Client: The target is a Regulator of ribonuclease activity B domain-containing protein from Actinomycetes.

Target sequence: MGLFKRRPPAPVTGHAGDDATLAQLVRLRVDLTRPRLWEHFLYCADAAGQRFLEARARHAGWDVAAVASGHGIVASRADLPVDASTVPEARTFFESLAAHVDGGEYDGWGAEGD

Starting nanobody, numbered sequentially along the chain: QVQLVESGGGSVQAGGSLRLSCAASGYTRSIKIVGWFRQAPGKEREGVAALIVRVGRTYYADSVKGRFTVSLDNAKNTVYLQMNSLKPEDTALYYCAAALLHLRDVLDPDYYDYWGQGTQVTVSA

In silico complex, binder last:
Amino acid sequence: MGLFKRRPPAPVTGHAGDDATLAQLVRLRVDLTRPRLWEHFLYCADAAGQRFLEARARHAGWDVAAVASGHGIVASRADLPVDASTVPEARTFFESLAAHVDGGEYDGWGAEGD
Amino acid sequence: QVQLVESGGGSVQAGGSLRLSCAASGYTRSIKIVGWFRQAPGKEREGVAALIVRVGRTYYADSVKGRFTVSLDNAKNTVYLQMNSLKPEDTALYYCAAALLHLRDVLDPDYYDYWGQGTQVTVSA
């Protein structure tokens, strides 16, 4: 880190949790302009809810794995930058999915660093 | 605030086993990831194992894969590290840590928010 180097400001979405995650990535010098693997975590109460989440996330272009314990999914893709445009779009989508199932909860996301 | 307390460290001969415990208290529902880290004298702290609490997914450093197992007892808010087939090079101060944000680099200590005091593991030849 040079004496006069400036770290780019973290993207701001207006969602406190997403902004904290984006700020962490910028603090650790992740280049958010590059596409990267990111994962979104959703939970629900039962197997029927899980099947609904799987189907809808896959239809929207996400790769899906079941959680190892309980019910829910991990939805991932690697073809998008993770920034102030893509993050709110994903949050809106996943919060809507979670609202359609019993016990649905969108628990945020994480992205691959550099 | 989250507090983490490790226990279960000690001395053992090579080939032996130990189980470390990490008891969590405070705002434990906010914890996304629990990691185990270790630091030998003169070395940097390194990630050993991690558990994404609600997902149940586990991760291990290559040096311990197949020998160490991380698990969770939700009723006790306690994460365990079962260490089998211990080697002298496993000698270190072991820490548990908690992250309040999801992350992909789960073995990188820089991503963790809360840390325990550490418990010593000594493996003699």

Consultant: Every structure and every effect on binding here comes from computed predictions, not from measurement.

Client: With L101A in the nanobody's CDR3, is predicted binding tightened or loosened?

Consultant: Loosened greatly, by the look of it. L101 rests against the target's helix at A20 and Q24, whereas with alanine the model cannot place the binder reliably. A methyl group is probably too small to fill that spot.

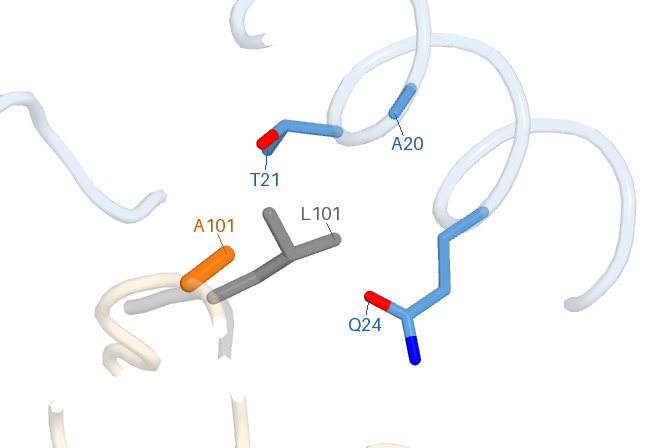
L101A near target A20, T21 and Q24, with the old side chain gray, the new one orange and target residues blue. Dashes in these pictures mark polar contacts in a single prediction; some don't hold up in repeat predictions, and the text doesn't count them.

Client: Should L101M be considered a gain-of-binding variant?

Consultant: No, it is predicted to lose a great deal of binding, and again no dependable pose emerges. Methionine is hydrophobic and similar in size, so leucine's branched shape may be what suits target A20 and Q24.

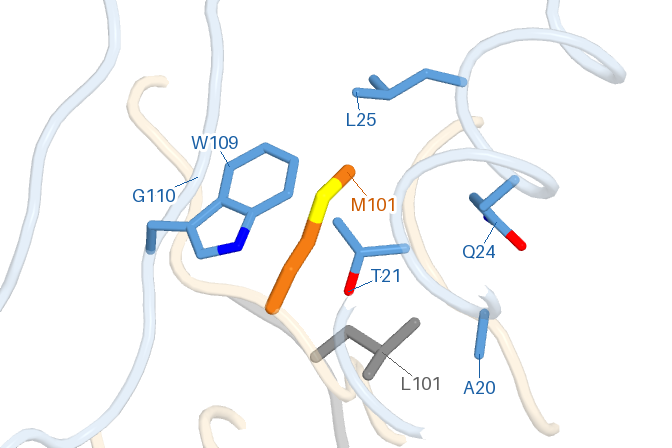
L101M with target A20, T21, Q24, L25, W109 and G110.

Client: Is binding better after I52L in CDR2 and D105N in CDR3, or not?

Consultant: Better, yes, as predicted, and this becomes the working design. Binder residue 52 still lies against target F41, and residue 105 still hydrogen-bonds to the backbone of target G113. Shedding a negative charge might help near this acidic surface, but the unchanged contacts don't show which replacement matters.

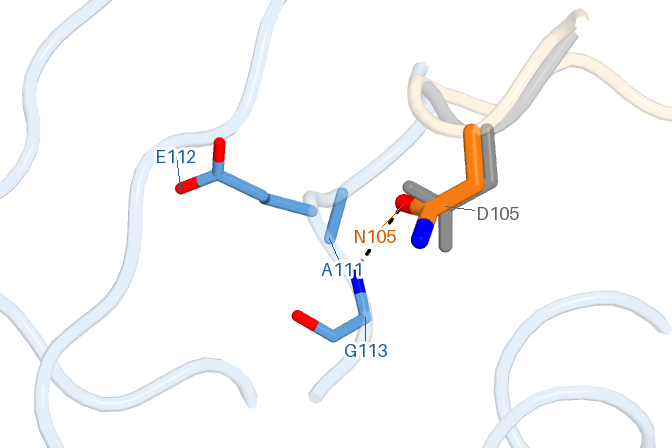
D105N beside target A111, E112 and G113.

Client: Does the variant with L52I and, in CDR3, Y111L show enhanced affinity over the working design?

Consultant: No, predicted affinity is sharply diminished. Restoring isoleucine keeps the contact with target F41. However, binder Y111 leans on target L28, while leucine only grazes Q24 and L28. Losing the ring's reach is a plausible cause, though the reversal at 52 may contribute.

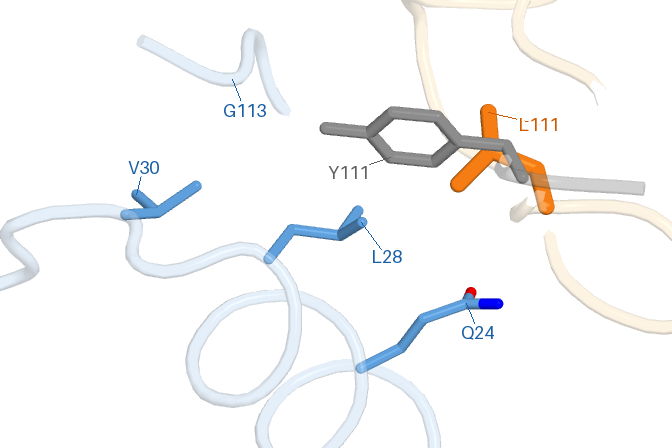
Y111L with target Q24, L28, V30 and G113.

Client: Is binding gained or reduced with R54H and R57K in CDR2?

Consultant: Much reduced in the prediction. Binder R54 and R57 form salt bridges with target E105 and E39, and both disappear. Histidine meets target F41 and Y43, while lysine finds no lasting partner despite its charge. The binder shifts, taking its L52 and V55 off F41, and new salt bridges from binder R29 apparently don't compensate.

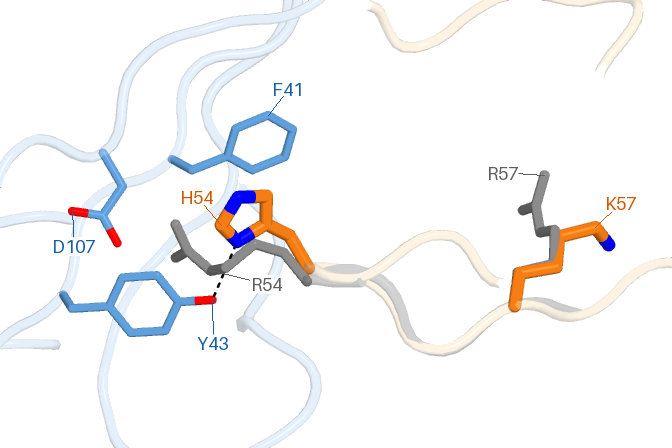
R54H and R57K near target F41, Y43 and D107, with the old binder laid onto the new pose.

Client: With R54F and, in CDR3, R104Y, is binding tightened or loosened?

Consultant: Loosened, going by the model. Phenylalanine settles against target F41, Y43, V67 and V74, and tyrosine hydrogen-bonds to target E39. But the arginines' salt bridges to E105 and E39 are gone, and the binder moves, again pulling its L52 and V55 away from F41. Aromatic contact seems a poor trade for those charge pairs.

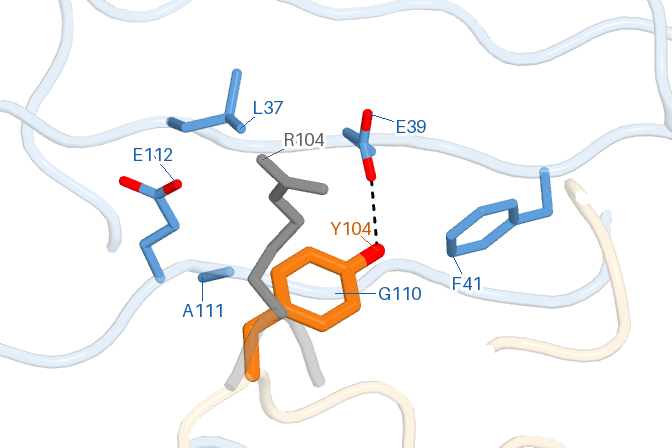
R104Y among target L37, E39, F41, G110, A111 and E112.

Client: Should L101Y with H102W, both in CDR3, be considered a gain-of-binding variant?

Consultant: No, the predicted loss is large. Binder L101 fits against the target helix, and H102 touches target F41 and W109 while hydrogen-bonding to D107. With the larger rings, the binder's placement becomes uncertain. They may not fit, though neither can be blamed alone.

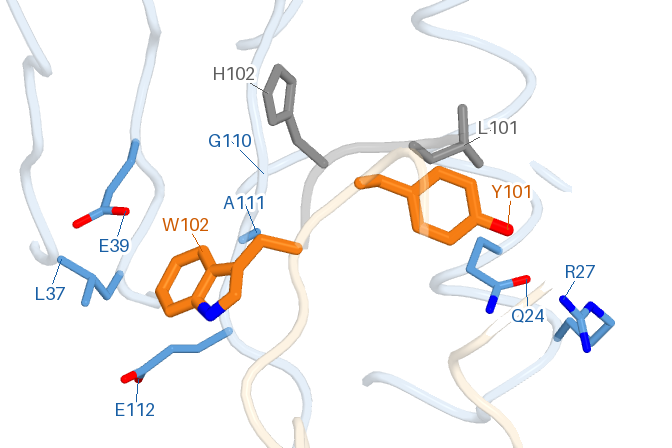
H102W and L101Y with target Q24, R27, L37, E39, G110, A111 and E112.

Client: Is binding better after L103N in CDR3, or not?

Consultant: Far better in the prediction, and this is now the working design. Leucine only brushes target G110 and A111, and asparagine is just as lightly engaged, also skimming Q24. The changes lie nearby: binder R104 gains a backbone hydrogen bond with target A111, and binder D110 and Y111 meet target L28 and Q24, respectively. Binder H102 does lose its bond to target D107's backbone. Asparagine may let the loop seat itself more favorably.

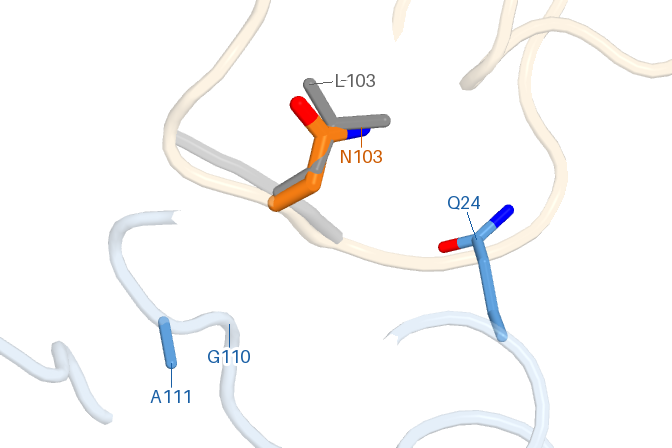
L103N near target Q24, G110 and A111.

Client: Does the N103V variant show enhanced affinity over the working design?

Consultant: No, computed affinity is diminished. Valine only skims target Q24, and binder R104 loses its backbone bond with target A111, although binder H102 regains its bond to target D107's backbone. As with leucine, a hydrophobic side chain here seems to favor a less useful loop arrangement.

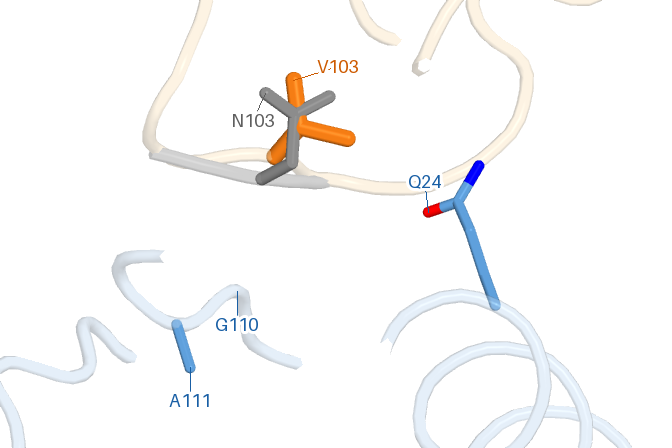
N103V near target Q24, G110 and A111.

Client: Is binding gained or reduced with R54G?

Consultant: Reduced, the model says. Glycine gives up the salt bridge with target E105 and nearly all contact with Y43. This lone replacement supports a role for the arginine side chain, though added loop flexibility could also cost something.

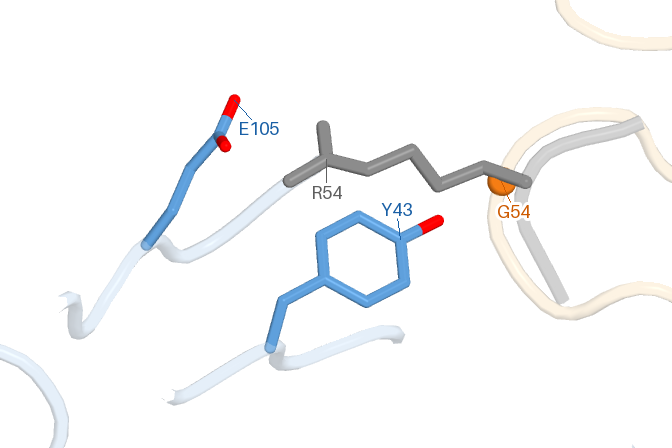
R54G beside target Y43 and E105.

Client: With D110T in CDR3, is binding tightened or loosened?

Consultant: Loosened, it appears from the prediction. Binder D110 sits against target L28, while threonine makes only glancing contact with R27 and L28. No salt bridge is lost, so a poorer fit against the helix may be responsible.

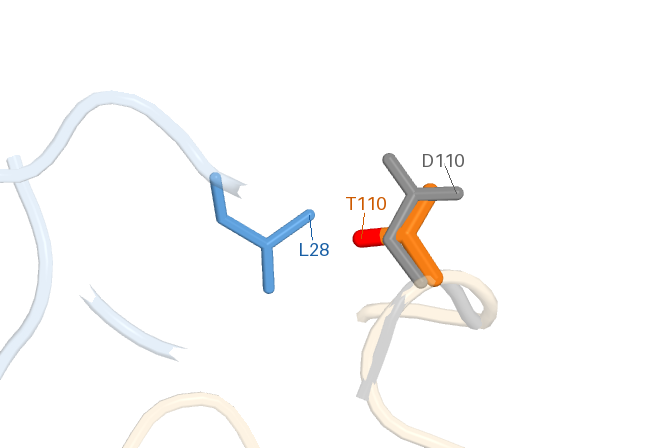
D110T beside target L28.

Client: Should L101P be considered a gain-of-binding variant?

Consultant: No, it is expected to lose binding heavily. Proline touches target T21 in place of A20 and Q24. It lacks leucine's reach and constrains the backbone, which fits the idea that this site needs a particular shape.

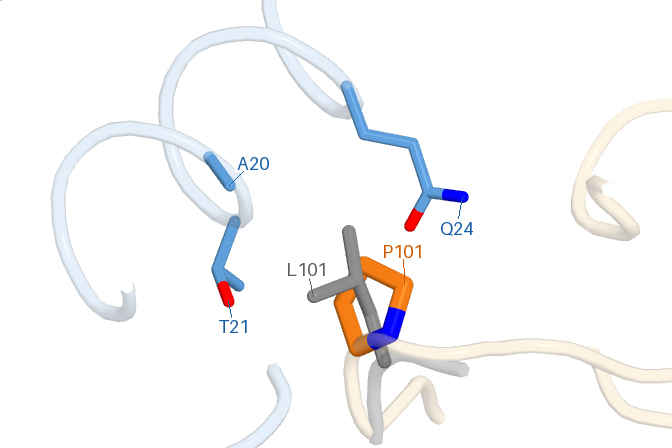
L101P with target A20, T21 and Q24.

Client: Is binding better after H102W and N103M, or not?

Consultant: No, it's predicted to be far worse. Tryptophan spreads over target F41, D107, G108 and W109, but trades histidine's hydrogen bond to D107's side chain for one to its backbone. Methionine, like asparagine, hardly engages the target, and binder D110 leaves target L28. Either replacement could be disturbing the loop.

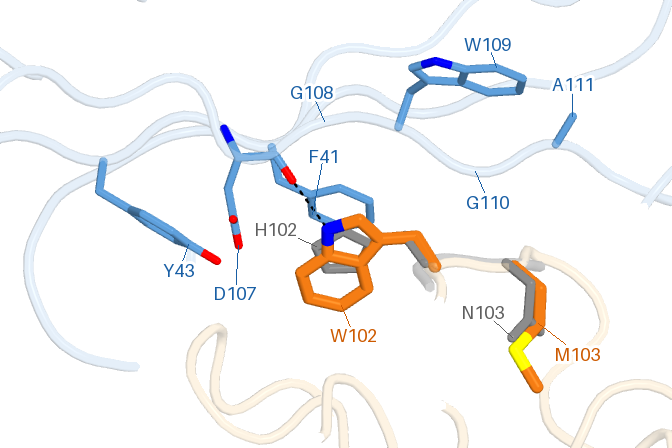
H102W and N103M with target F41, Y43, D107, G108, W109, G110 and A111.

Client: Does the variant with N105P and Y111G show enhanced affinity over the working design?

Consultant: No, modelled affinity is diminished. Proline loses the hydrogen bond to target G113's backbone, and glycine has no side chain to cover Q24 and L28. Binder R104 also stops lying against target E39. A new bond from binder N103 to target Q24 apparently cannot offset these losses.

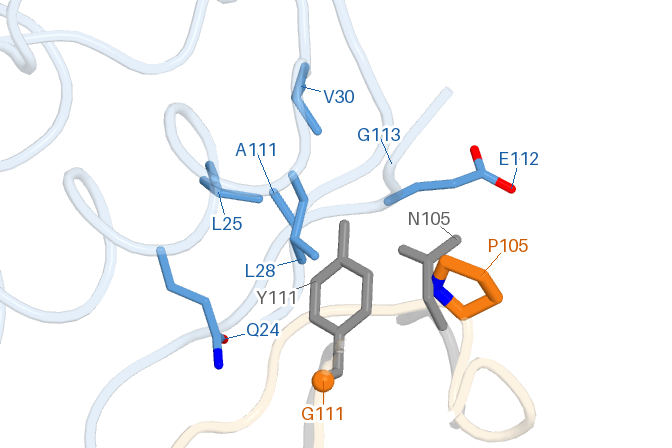
Y111G and N105P with target Q24, L25, L28, V30, A111, E112 and G113.

Client: Is binding gained or reduced with V55K and R57S in CDR2?

Consultant: Reduced, by prediction. Lysine keeps valine's backbone bonds with target A68 and S69 but loses the contact with F41. Serine cannot replace arginine's salt bridge to target E39, and binder R104 loses its backbone bond with target A111. The two replacements' effects can't be separated.

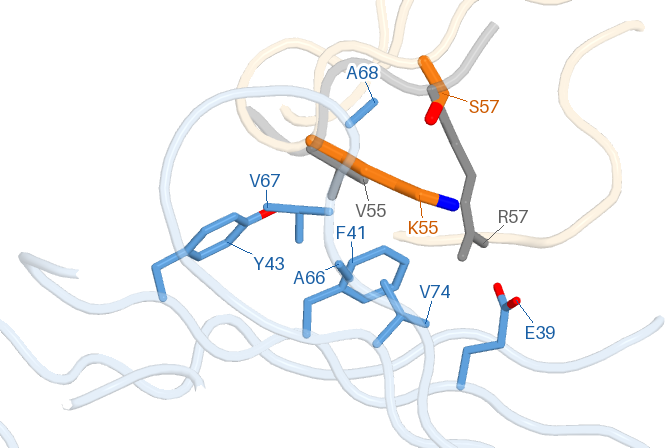
V55K and R57S with target E39, F41, Y43, A66, V67, A68 and V74.

Client: With V55A and, in CDR3, L107F, is binding tightened or loosened?

Consultant: Tightened, judging by the prediction, so both are carried forward. Alanine keeps valine's contacts with target F41 and V67 and its backbone bonds with A68 and S69. It no longer presses against Y43 but hydrogen-bonds to it through the backbone. Binder H102 regains its bond to target D107's backbone. Neither leucine nor phenylalanine at binder position 107 holds a contact with the target, but an indirect effect is possible, so alanine can't take sole credit.

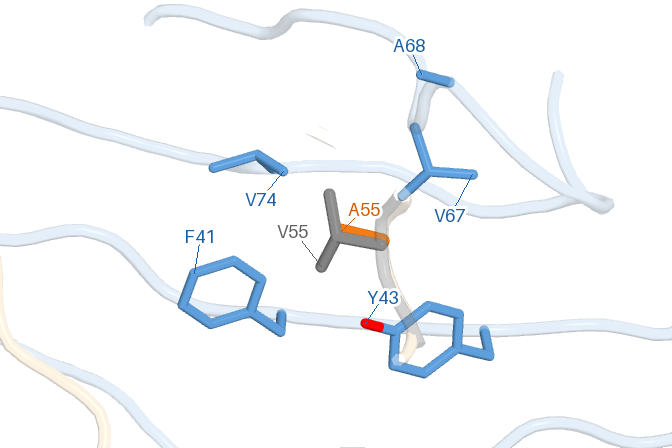
V55A among target F41, Y43, V67, A68 and V74.

Client: Which design is best overall?

Consultant: That last one, carrying I52L, V55A, L103N, D105N and L107F. It is predicted to bind far better than the start, with a confidently modelled interface.

Final sequence: QVQLVESGGGSVQAGGSLRLSCAASGYTRSIKIVGWFRQAPGKEREGVAALLVRAGRTYYADSVKGRFTVSLDNAKNTVYLQMNSLKPEDTALYYCAAALLHNRNVFDPDYYDYWGQGTQVTVSA

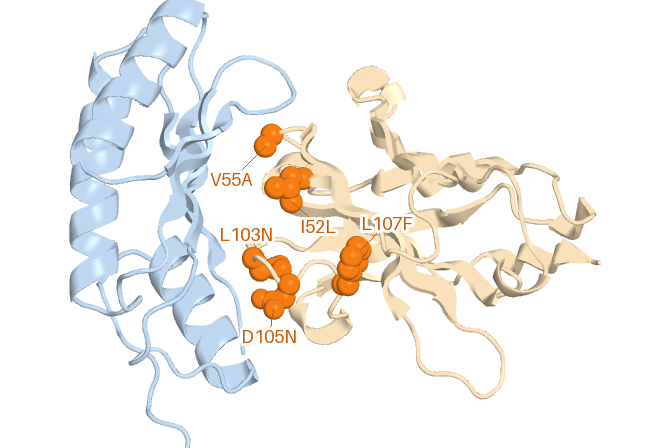
The final complex, with the target pale blue, the binder pale orange and side chains that differ from the start as orange spheres.

Client: What does this target want from a binder?

Consultant: The predictions favor a binder that grips both the target's strands and its helix. On the strands, they favor positive partners for the acidic residues: binder R54 for target E105, R57 and R104 for target E39, and K32 for target D107, although K32 is never varied. Around target F41, they favor modest hydrophobic side chains at binder 52 and 55, with 55's backbone bonding to target A68 and S69. Binder H102 suits that patch too, combining a compact ring with hydrogen bonds to target D107.

On the helix, they favor leucine at binder 101 against target A20 and Q24, with binder D110 and Y111 covering target L28. Within CDR3, they favor asparagine at 103, probably for loop shape, and a residue at 105 that can hydrogen-bond to target G113.

They disfavor replacing L101 with alanine, methionine or proline, giving up the arginines, and putting hydrophobic residues at 103. Tryptophan at 102 and smaller residues at 111 also fare poorly, though each appears only alongside another replacement.